The target is lactoylglutathione lyase, also called glyoxalase I, an enzyme that helps cells detoxify methylglyoxal.

Target sequence: MSETQGYVFNHTMLRIKDPEASNKFYQDVLGMSLVRKLDFEEWKFSLYFLAYLEEGEKVPSEEKANAAYTFGRQSVLELTHNWGTEKEDGAVYHDGNSDPRGFGHICVSVPDIKKACERFEKLGVEFQKKLGEGGMKNIAFIKDPDNYWIEIVQKDLM

Starting binder, a helical miniprotein of 84 residues: NRLLREAFRLLREIERGSPDESDEEFVKRMMAAKRLVRRAAERLPDSEESRRELRKARRIMQDLMQNRGATMIKAIAAEYERRQ

Modelled complex:
């Protein structure tokens, strides 16, 4: 099908309450790298673009090249922070997994799910579903700081 | 408040859009809405209801800017500010 040749599933966007907490989670716990950040001071919001980098992958520093890179590759996570939400009490955003249901989760594939889940438990990560629980014994669900669900899979066990 | 009602009306018009609206026209209308909200904030009592309504207006403006294409709009908005 030549009409869609070159199409790329570029990114998913999640609104986040607290960028310090979310960036720590996605960068330190999940090991993603920040590839682009935009601050809109006049309108009081920021965008964070995160991705897993392969060995030797270069992220351009020049603005135009960085934009082409960020919007040209697969598998980017966009975090949107409306300034001030971090000071609000309680949850700010609906995760989609209660009525009315909508968005469900994103998924991270890992090479060793038992090792990954043991590490997540050691780091105090909240689970929606631990490995081995319920009917789908080979997957887990963890939660990010906004209670968004992240499915964890190992491709050869699916 | 009359200014805040006018701001919400303008924001709803911006949200509906127009086939002929350029990015520059969009930014100009967004700046006009922002000025109305600021003027309303100067005249409104410091109450929970007033703060709630002002936050609502800010969130609508943030959503509209984010949905329009942030990188290009950022460049246009910066140019508009330099001309003020």
């Amino acid at each position: 099908m030549s009409e869609t040749q070159g199409y790329v599933f570029n990114h998913t966007m999640l609104r986040i309450k607290d960028p310090e907490a979310s960036n720590k989670f996605y960068q330190d716990v999940l090991g993603m790298s920040l590839v682009r950040k935009l601050d809109f001071e006049e309108w009081k919001f920021s965008l964070y673009f995160l991705a897993y980098l392969e060995e030797g992958e270069k992220v351009p520093s020049e603005e135009k090249a960085n934009a082409a890179y960020t919007f040209g590759r697969q598998s980017v996570l966009e975090l949107t922070h409306n300034w001030g939400t971090e000071k609000e009490d309680g949850a700010v955003y609906h995760d989609g997994n209660s009525d009315p249901r909508g968005f469900g989760h994103i998924c991270v594939s890992v090479p060793d799910i038992k090792k990954a889940c043991e590490r997540f438990e050691k780091l105090g990560v909240e689970f929606q579903k631990k490995l081995g629980e319920g009917g789908m014994k080979n997957i887990a669900f963890i939660k990010d700081p906004d209670n968004y669900w992240i499915e964890i899979v190992q491709k050869d066990l699916m | 408040n009359r200014l805040l009602r006018e701001a919400f009306r303008l924001l709803r018009e911006i949200e509906r859009g127009s086939p002929d609206e350029s990015d520059e026209e969009f930014v100009k209308r967004m700046m006009a809405a922002k000025r109305l909200v600021r003027r309303a904030a100067e005249r409104l009592p410091d109450s929970e209801e007033s703060r709630r309504e002002l936050r609502k207006a800010r969130r609508i403006m943030q959503d509209l800017m984010q949905n329009r294409g942030a990188t290009m709009i950022k460049a246009i908005a910066a140019e508009y500010e330099r001309r003020q």

The site centers on a target loop and its flanking strands, where aromatic Phe40, Trp43 and Phe45 lie near polar Glu42, Lys44 and Asn82. Every structure and outcome here is a computed prediction, untested by experiment. Each step makes substitutions in the parent sequence, the best design so far.

Q: How do D20S, R55K and M65L affect the binder?

A: It probably matches the parent sequence, which stays. Binder loop position 20 has no steady contact either way. In helix 3, Lys55 gains a salt bridge to target Glu88, while Leu65 rests against target Trp43 and Phe45 as methionine does. The new bridge brings no evident net benefit.

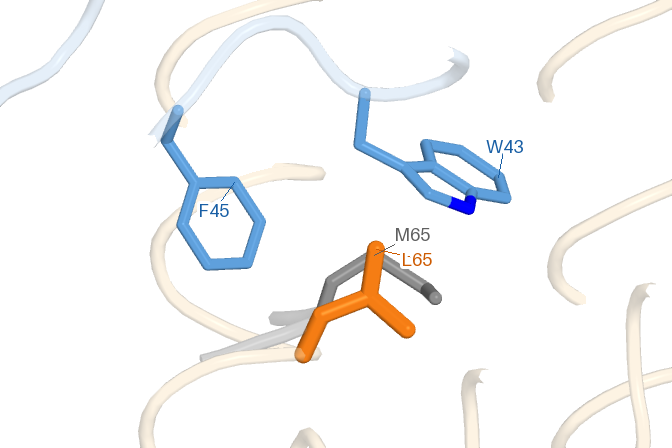
M65L beside target Trp43 and Phe45, with the old side chain gray, the new one orange and target residues blue. Each close-up shows one of several predicted models, with close polar atoms joined by dashes; a bond that most other predictions lack is treated as absent in the text.

Q: Are M61Q, M65L, T71E and K74I expected to make the binder stick better?

A: No, predicted binding stays roughly level, and none is kept. Binder Gln61 and Leu65 still touch target Trp43, but position 65 loses Phe45. In the binder's loop, Glu71 pairs with target Arg36 and meets Leu38 and Phe71, though near like-charged Glu63. In helix 4, Ile74 trades a hydrogen bond to the target's Asp39 backbone for more aromatic contact. Gains and losses may cancel.

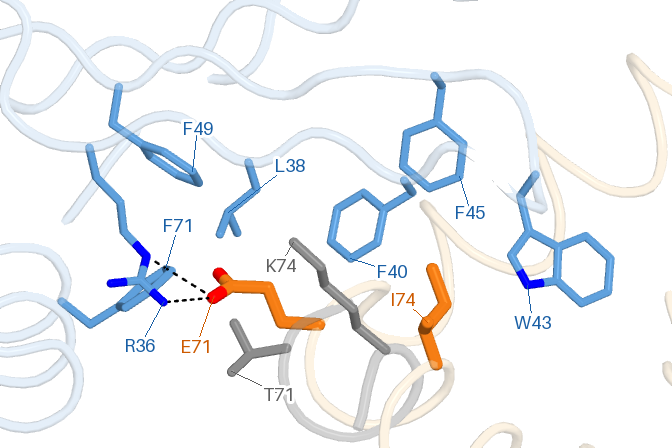
T71E and K74I with target Arg36, Leu38, Phe40, Trp43, Phe45 and Phe71.

Q: Is the Q66Y, E81M variant likely to gain or lose affinity?

A: It is predicted to lose affinity, and is dropped. In binder helix 3, Tyr66 reaches target Met13, Leu47 and Glu78 but gives up glutamine's hydrogen bond to Asn82. In helix 4, Met81 removes a like charge near target Glu42 and makes no lasting contact. The Asn82 bond may be worth more than tyrosine's new one to Glu78.

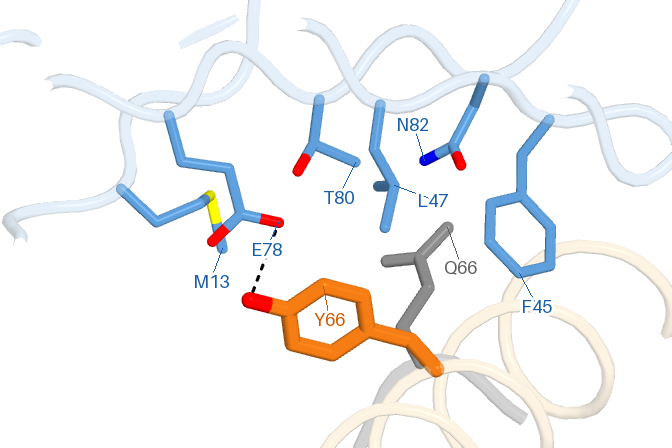
Q66Y among target Met13, Phe45, Leu47, Glu78 and Asn82.

Q: How does a binder with K34E, Q62A, M65Y and A70R compare with the parent sequence?

A: It probably underperforms by far, with no reliable placement on the target. In the parent sequence, which stays, Lys34 of helix 2 pairs with target Glu42, and Gln62 of helix 3 hydrogen-bonds to the target backbone at Trp43 and Lys44. Reversing that charge and removing that amide could both hurt, as could bulk at binder positions 65 and 70.

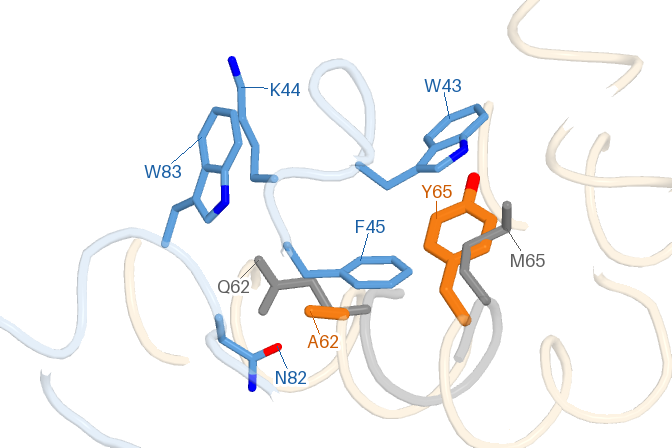
Q62A and M65Y near target Trp43, Lys44, Phe45 and Asn82.

Q: Are M61S, M65H and E81R expected to tighten binding?

A: No, predicted binding is much worse, and all are discarded. Binder Met61 and Met65 ordinarily cover target Trp43, so more polar replacements may weaken a hydrophobic patch. With no trustworthy bound structure, the part played by binder Arg81 is unclear.

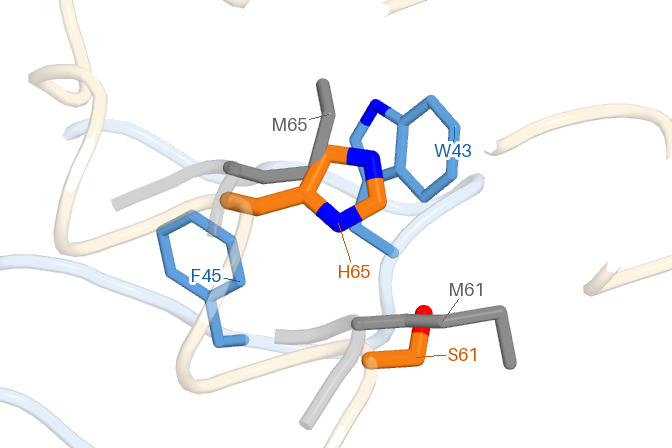
M65H and M61S beside target Trp43 and Phe45.

Q: Does computed affinity rise or fall with Q62Y and T71R?

A: It is likely to fall steeply, so neither is kept. The variant finds no convincing position. Binder Thr71 only grazes the target, whereas Gln62 bonds to its backbone, so a plausible cause is that tyrosine cannot reproduce the amide's fit.

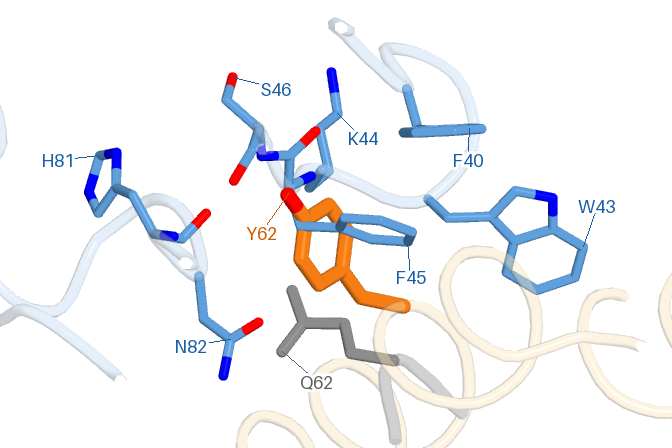
Q62Y, overlaid on the parent sequence's pose, with target Trp43, Lys44, Phe45 and Asn82.

Q: What is the effect of M30W, Q62E, M65W and K74Y?

A: The variant probably falls far below the parent sequence and is set aside, its binding mode unresolved. Large rings in binder helices 2, 3 and 4 may crowd target Phe40, Trp43 and Phe45. Binder Glu62 retains glutamine's shape but lacks its hydrogen-bond donor.

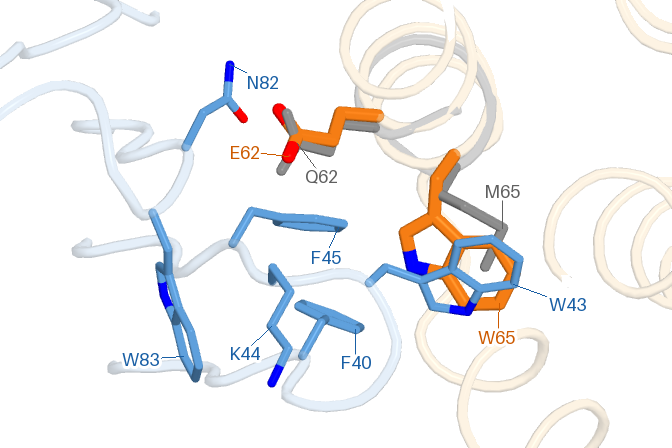
Q62E and M65W, overlaid on the parent sequence's pose, with target Phe40, Trp43, Lys44 and Phe45.

Q: Is the binder predicted to hold on better with R58Y, R59H, M65L and T71Y?

A: No, modelled binding is far weaker, with no dependable placement, and the parent sequence stays. Binder Arg58 and Thr71 touch the target only lightly, and Leu65 appears in earlier neutral variants. Losing the salt bridge from Arg59 in helix 3 to target Glu88 is one suspect, though the tyrosines may contribute.

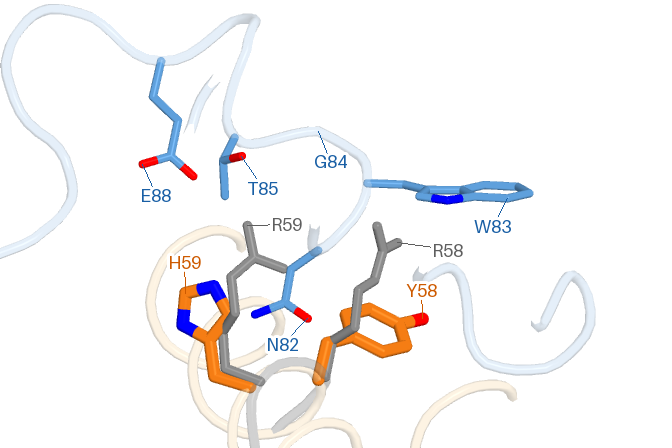
R59H and R58Y, overlaid on the parent sequence's pose, with target Asn82, Trp83 and Glu88.

Q: Are K34W and R59N expected to add or cost affinity?

A: They are likely to cost a great deal, and are dropped. The binder's Lys34 and Arg59 pair with target Glu42 and Glu88 respectively, and neutral replacements cannot form these bridges. That may explain why no credible complex emerges.

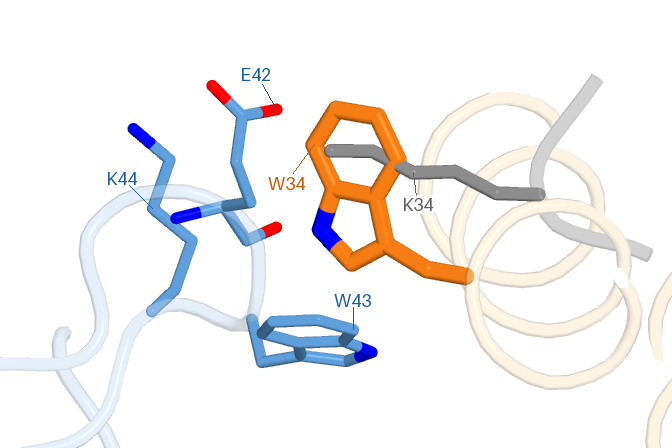
K34W near target Glu42, Trp43 and Lys44.

Q: How does the binder fare with K34R, R59D and Q62N?

A: It probably does far worse than the parent sequence, which stays, and its placement is uncertain. Binder Arg34 preserves the positive charge, but Asp59 would face acidic target Glu88. Binder Asn62, one carbon shorter than glutamine, may fall short of the target backbone.

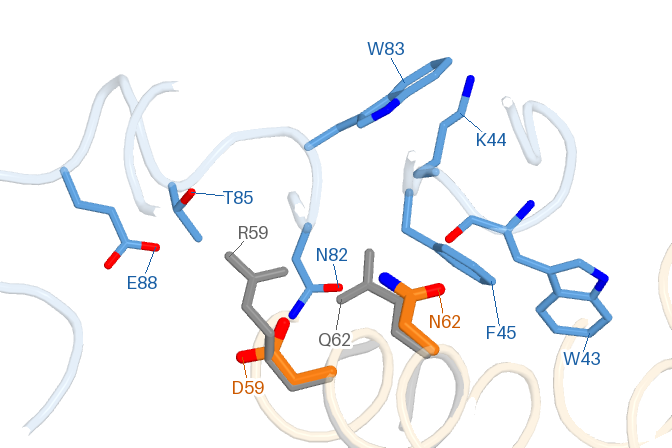
Q62N and R59D, overlaid on the parent sequence's pose, with target Trp43, Lys44, Asn82 and Glu88.

Q: Are M31F, R58L and T71H expected to make the binder stick better?

A: Yes, predicted binding improves, and all three enter the parent sequence. In binder helix 2, Phe31 keeps methionine's contact with target Trp43 and adds Glu42. Binder Leu58 only brushes target Trp43 and Lys44, while His71 settles against target Leu38 and Phe71, a fuller contact than threonine's. Broader packing may explain the gain, but no substitution is isolated.

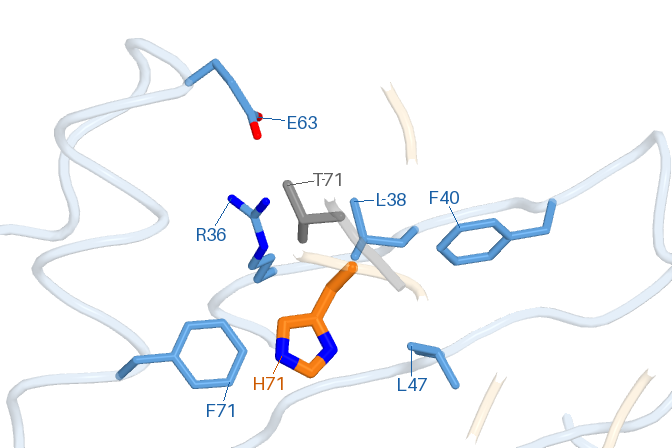
T71H with target Arg36, Leu38, Phe40 and Phe71.

Q: Is a variant with F31L, L58E, Q62S and D63E predicted to gain or lose affinity?

A: It is likely to lose heavily, and is discarded. Binder Ser62 still bonds to the target's Trp43 backbone but loses Lys44, Phe45 and Asn82. Binder Leu31 no longer reaches target Glu42, Glu58 makes no stable contact, and the salt bridge from binder Asp63 to target Arg15 disappears. These losses probably add up.

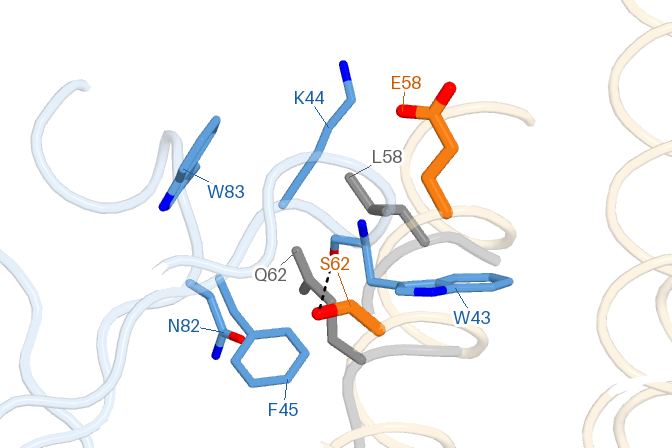
Q62S and L58E near target Trp43, Lys44, Phe45 and Asn82.

Q: How do M61F and E81F affect the binder?

A: It probably underperforms the parent sequence, so neither is kept. Binder Phe61 and Phe81 still meet target Trp43 and Glu42 respectively. However, binder Gln62 loses its bond to the Trp43 backbone and Arg59 leaves target Asn82, suggesting that added bulk disturbs the fit of helix 3.

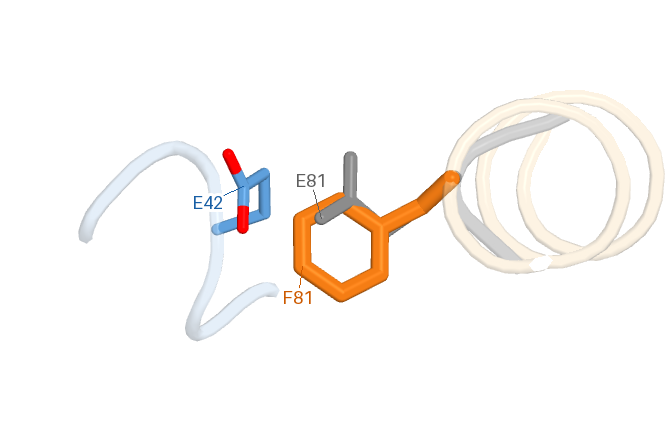
E81F beside target Glu42.

Q: Are M30K, F31Y, R59L and D63N predicted to strengthen binding?

A: No, computed binding is far worse, with no well-defined complex, and the parent sequence stays. The substitutions remove the binder charges that pair with target Glu88 and Arg15, and make the helix 2 surface facing target Trp43 more polar. Either change could be responsible.

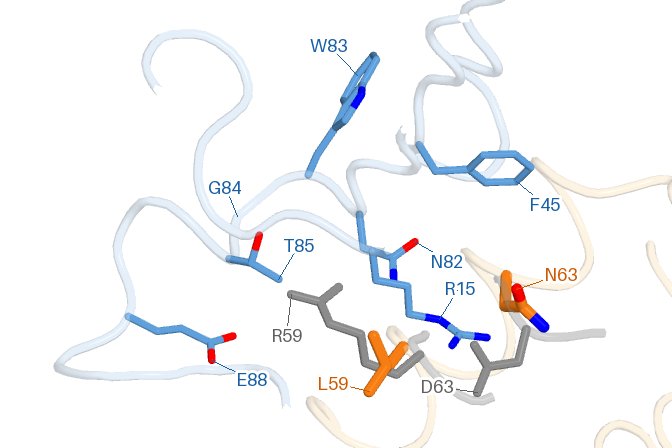
R59L and D63N, overlaid on the parent sequence's pose, with target Arg15, Asn82 and Glu88.

Q: Which way is affinity expected to move with Q62N and H71M?

A: It is likely to drop sharply, and neither is kept. Binder Met71 retains target Phe71 but loses Leu38, while binder Asn62 makes none of glutamine's backbone hydrogen bonds. The binder shifts, picking up some packing elsewhere but separating its Arg59 from target Glu88 and its Met61 from target Trp43. Glutamine's reach may help hold helix 3 in register.

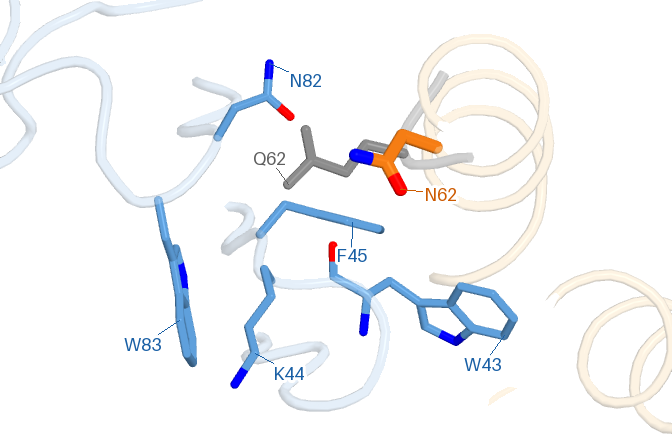
Q62N with target Trp43, Lys44, Phe45 and Asn82.

Q: How does the K74A, E81R variant compare with the parent sequence?

A: It probably outperforms it, and both substitutions carry forward. Binder Ala74 gives up the bond to the target's Asp39 backbone but keeps Phe40 and adds Leu38. Binder Arg81 turns a like-charge encounter with target Glu42 into a salt bridge, a plausible benefit. E81R also appears in an earlier, much poorer variant, where the changes at 61 and 65 may outweigh it.

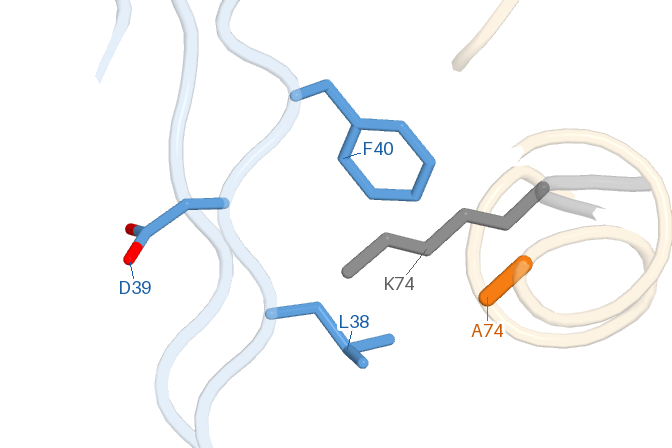
K74A beside target Leu38, Asp39 and Phe40.

Q: Is the binder expected to stick better with A70S, H71P, A77V and R81K?

A: Yes, binding is predicted to improve, and all four are kept. In the binder's loop, Ser70 loses alanine's contacts with target Phe40 and Phe45, while Pro71 stays against target Phe71. In helix 4, Val77 reaches target Phe40 and Trp43 where alanine has no steady contact, although binder Ala74 leaves Phe40. Binder Lys81 pairs with target Glu41 as well as Glu42. The added packing and charge pairing may outweigh the losses.

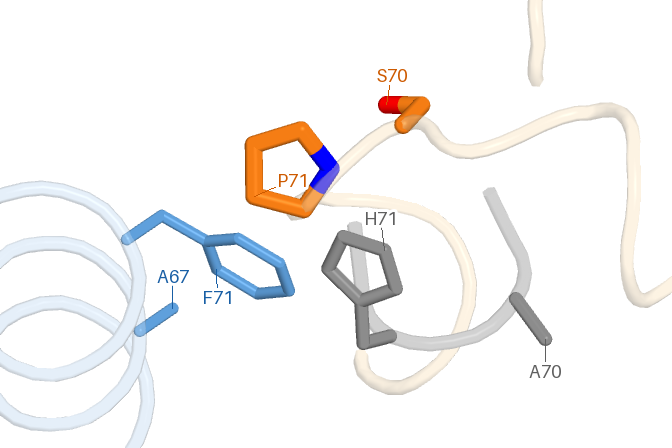
H71P and A70S near target Ala67 and Phe71, with the old binder overlaid on the new pose.

Q: Does predicted affinity rise or fall with L58E, M65F and Q66M?

A: It is expected to fall greatly, and all three are dropped. No reliable bound arrangement emerges. Binder Glu58 puts a charge where leucine now lies against target Trp43 and Lys44, Phe65 may fit poorly among the target's rings, and Met66 cannot replace the hydrogen bond to target Asn82.

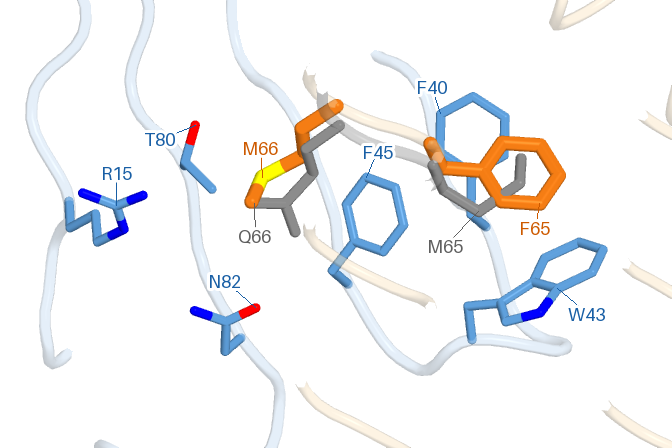
M65F and Q66M with target Phe40, Trp43, Phe45 and Asn82.

The best design overall carries M31F, R58L, A70S, T71P, K74A, A77V and E81K. It is predicted to bind far better than the starting binder, with a confidently modelled interface.

Final sequence: NRLLREAFRLLREIERGSPDESDEEFVKRMFAAKRLVRRAAERLPDSEESRRELRKALRIMQDLMQNRGSPMIAAIVAEYKRRQ

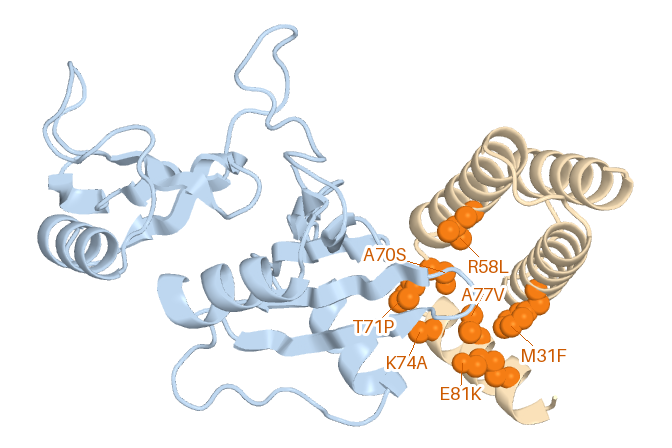
The final complex, with the target pale blue, the binder pale orange and side chains that differ from the start as orange spheres.

The predictions favor a binder that surrounds target Phe40, Trp43 and Phe45 with nonpolar side chains, here Met30, Phe31, Leu58, Met61, Met65 and Val77. They also favor glutamine at binder positions 62 and 66, bonding to the target backbone and Asn82 respectively. Around this core, the preferred binder has a small residue at 74, proline at 71 against target Phe71, and a positive charge at 81 facing target Glu41 and Glu42.

They disfavor replacing binder Gln62, even with a close relative, and putting an aromatic ring at 65. Variants replacing binder Lys34, Arg59 or Asp63 also fare much worse, although the original salt bridges of those residues are not evident in the final interface. Because substitutions always come in groups, each positional preference remains an inference.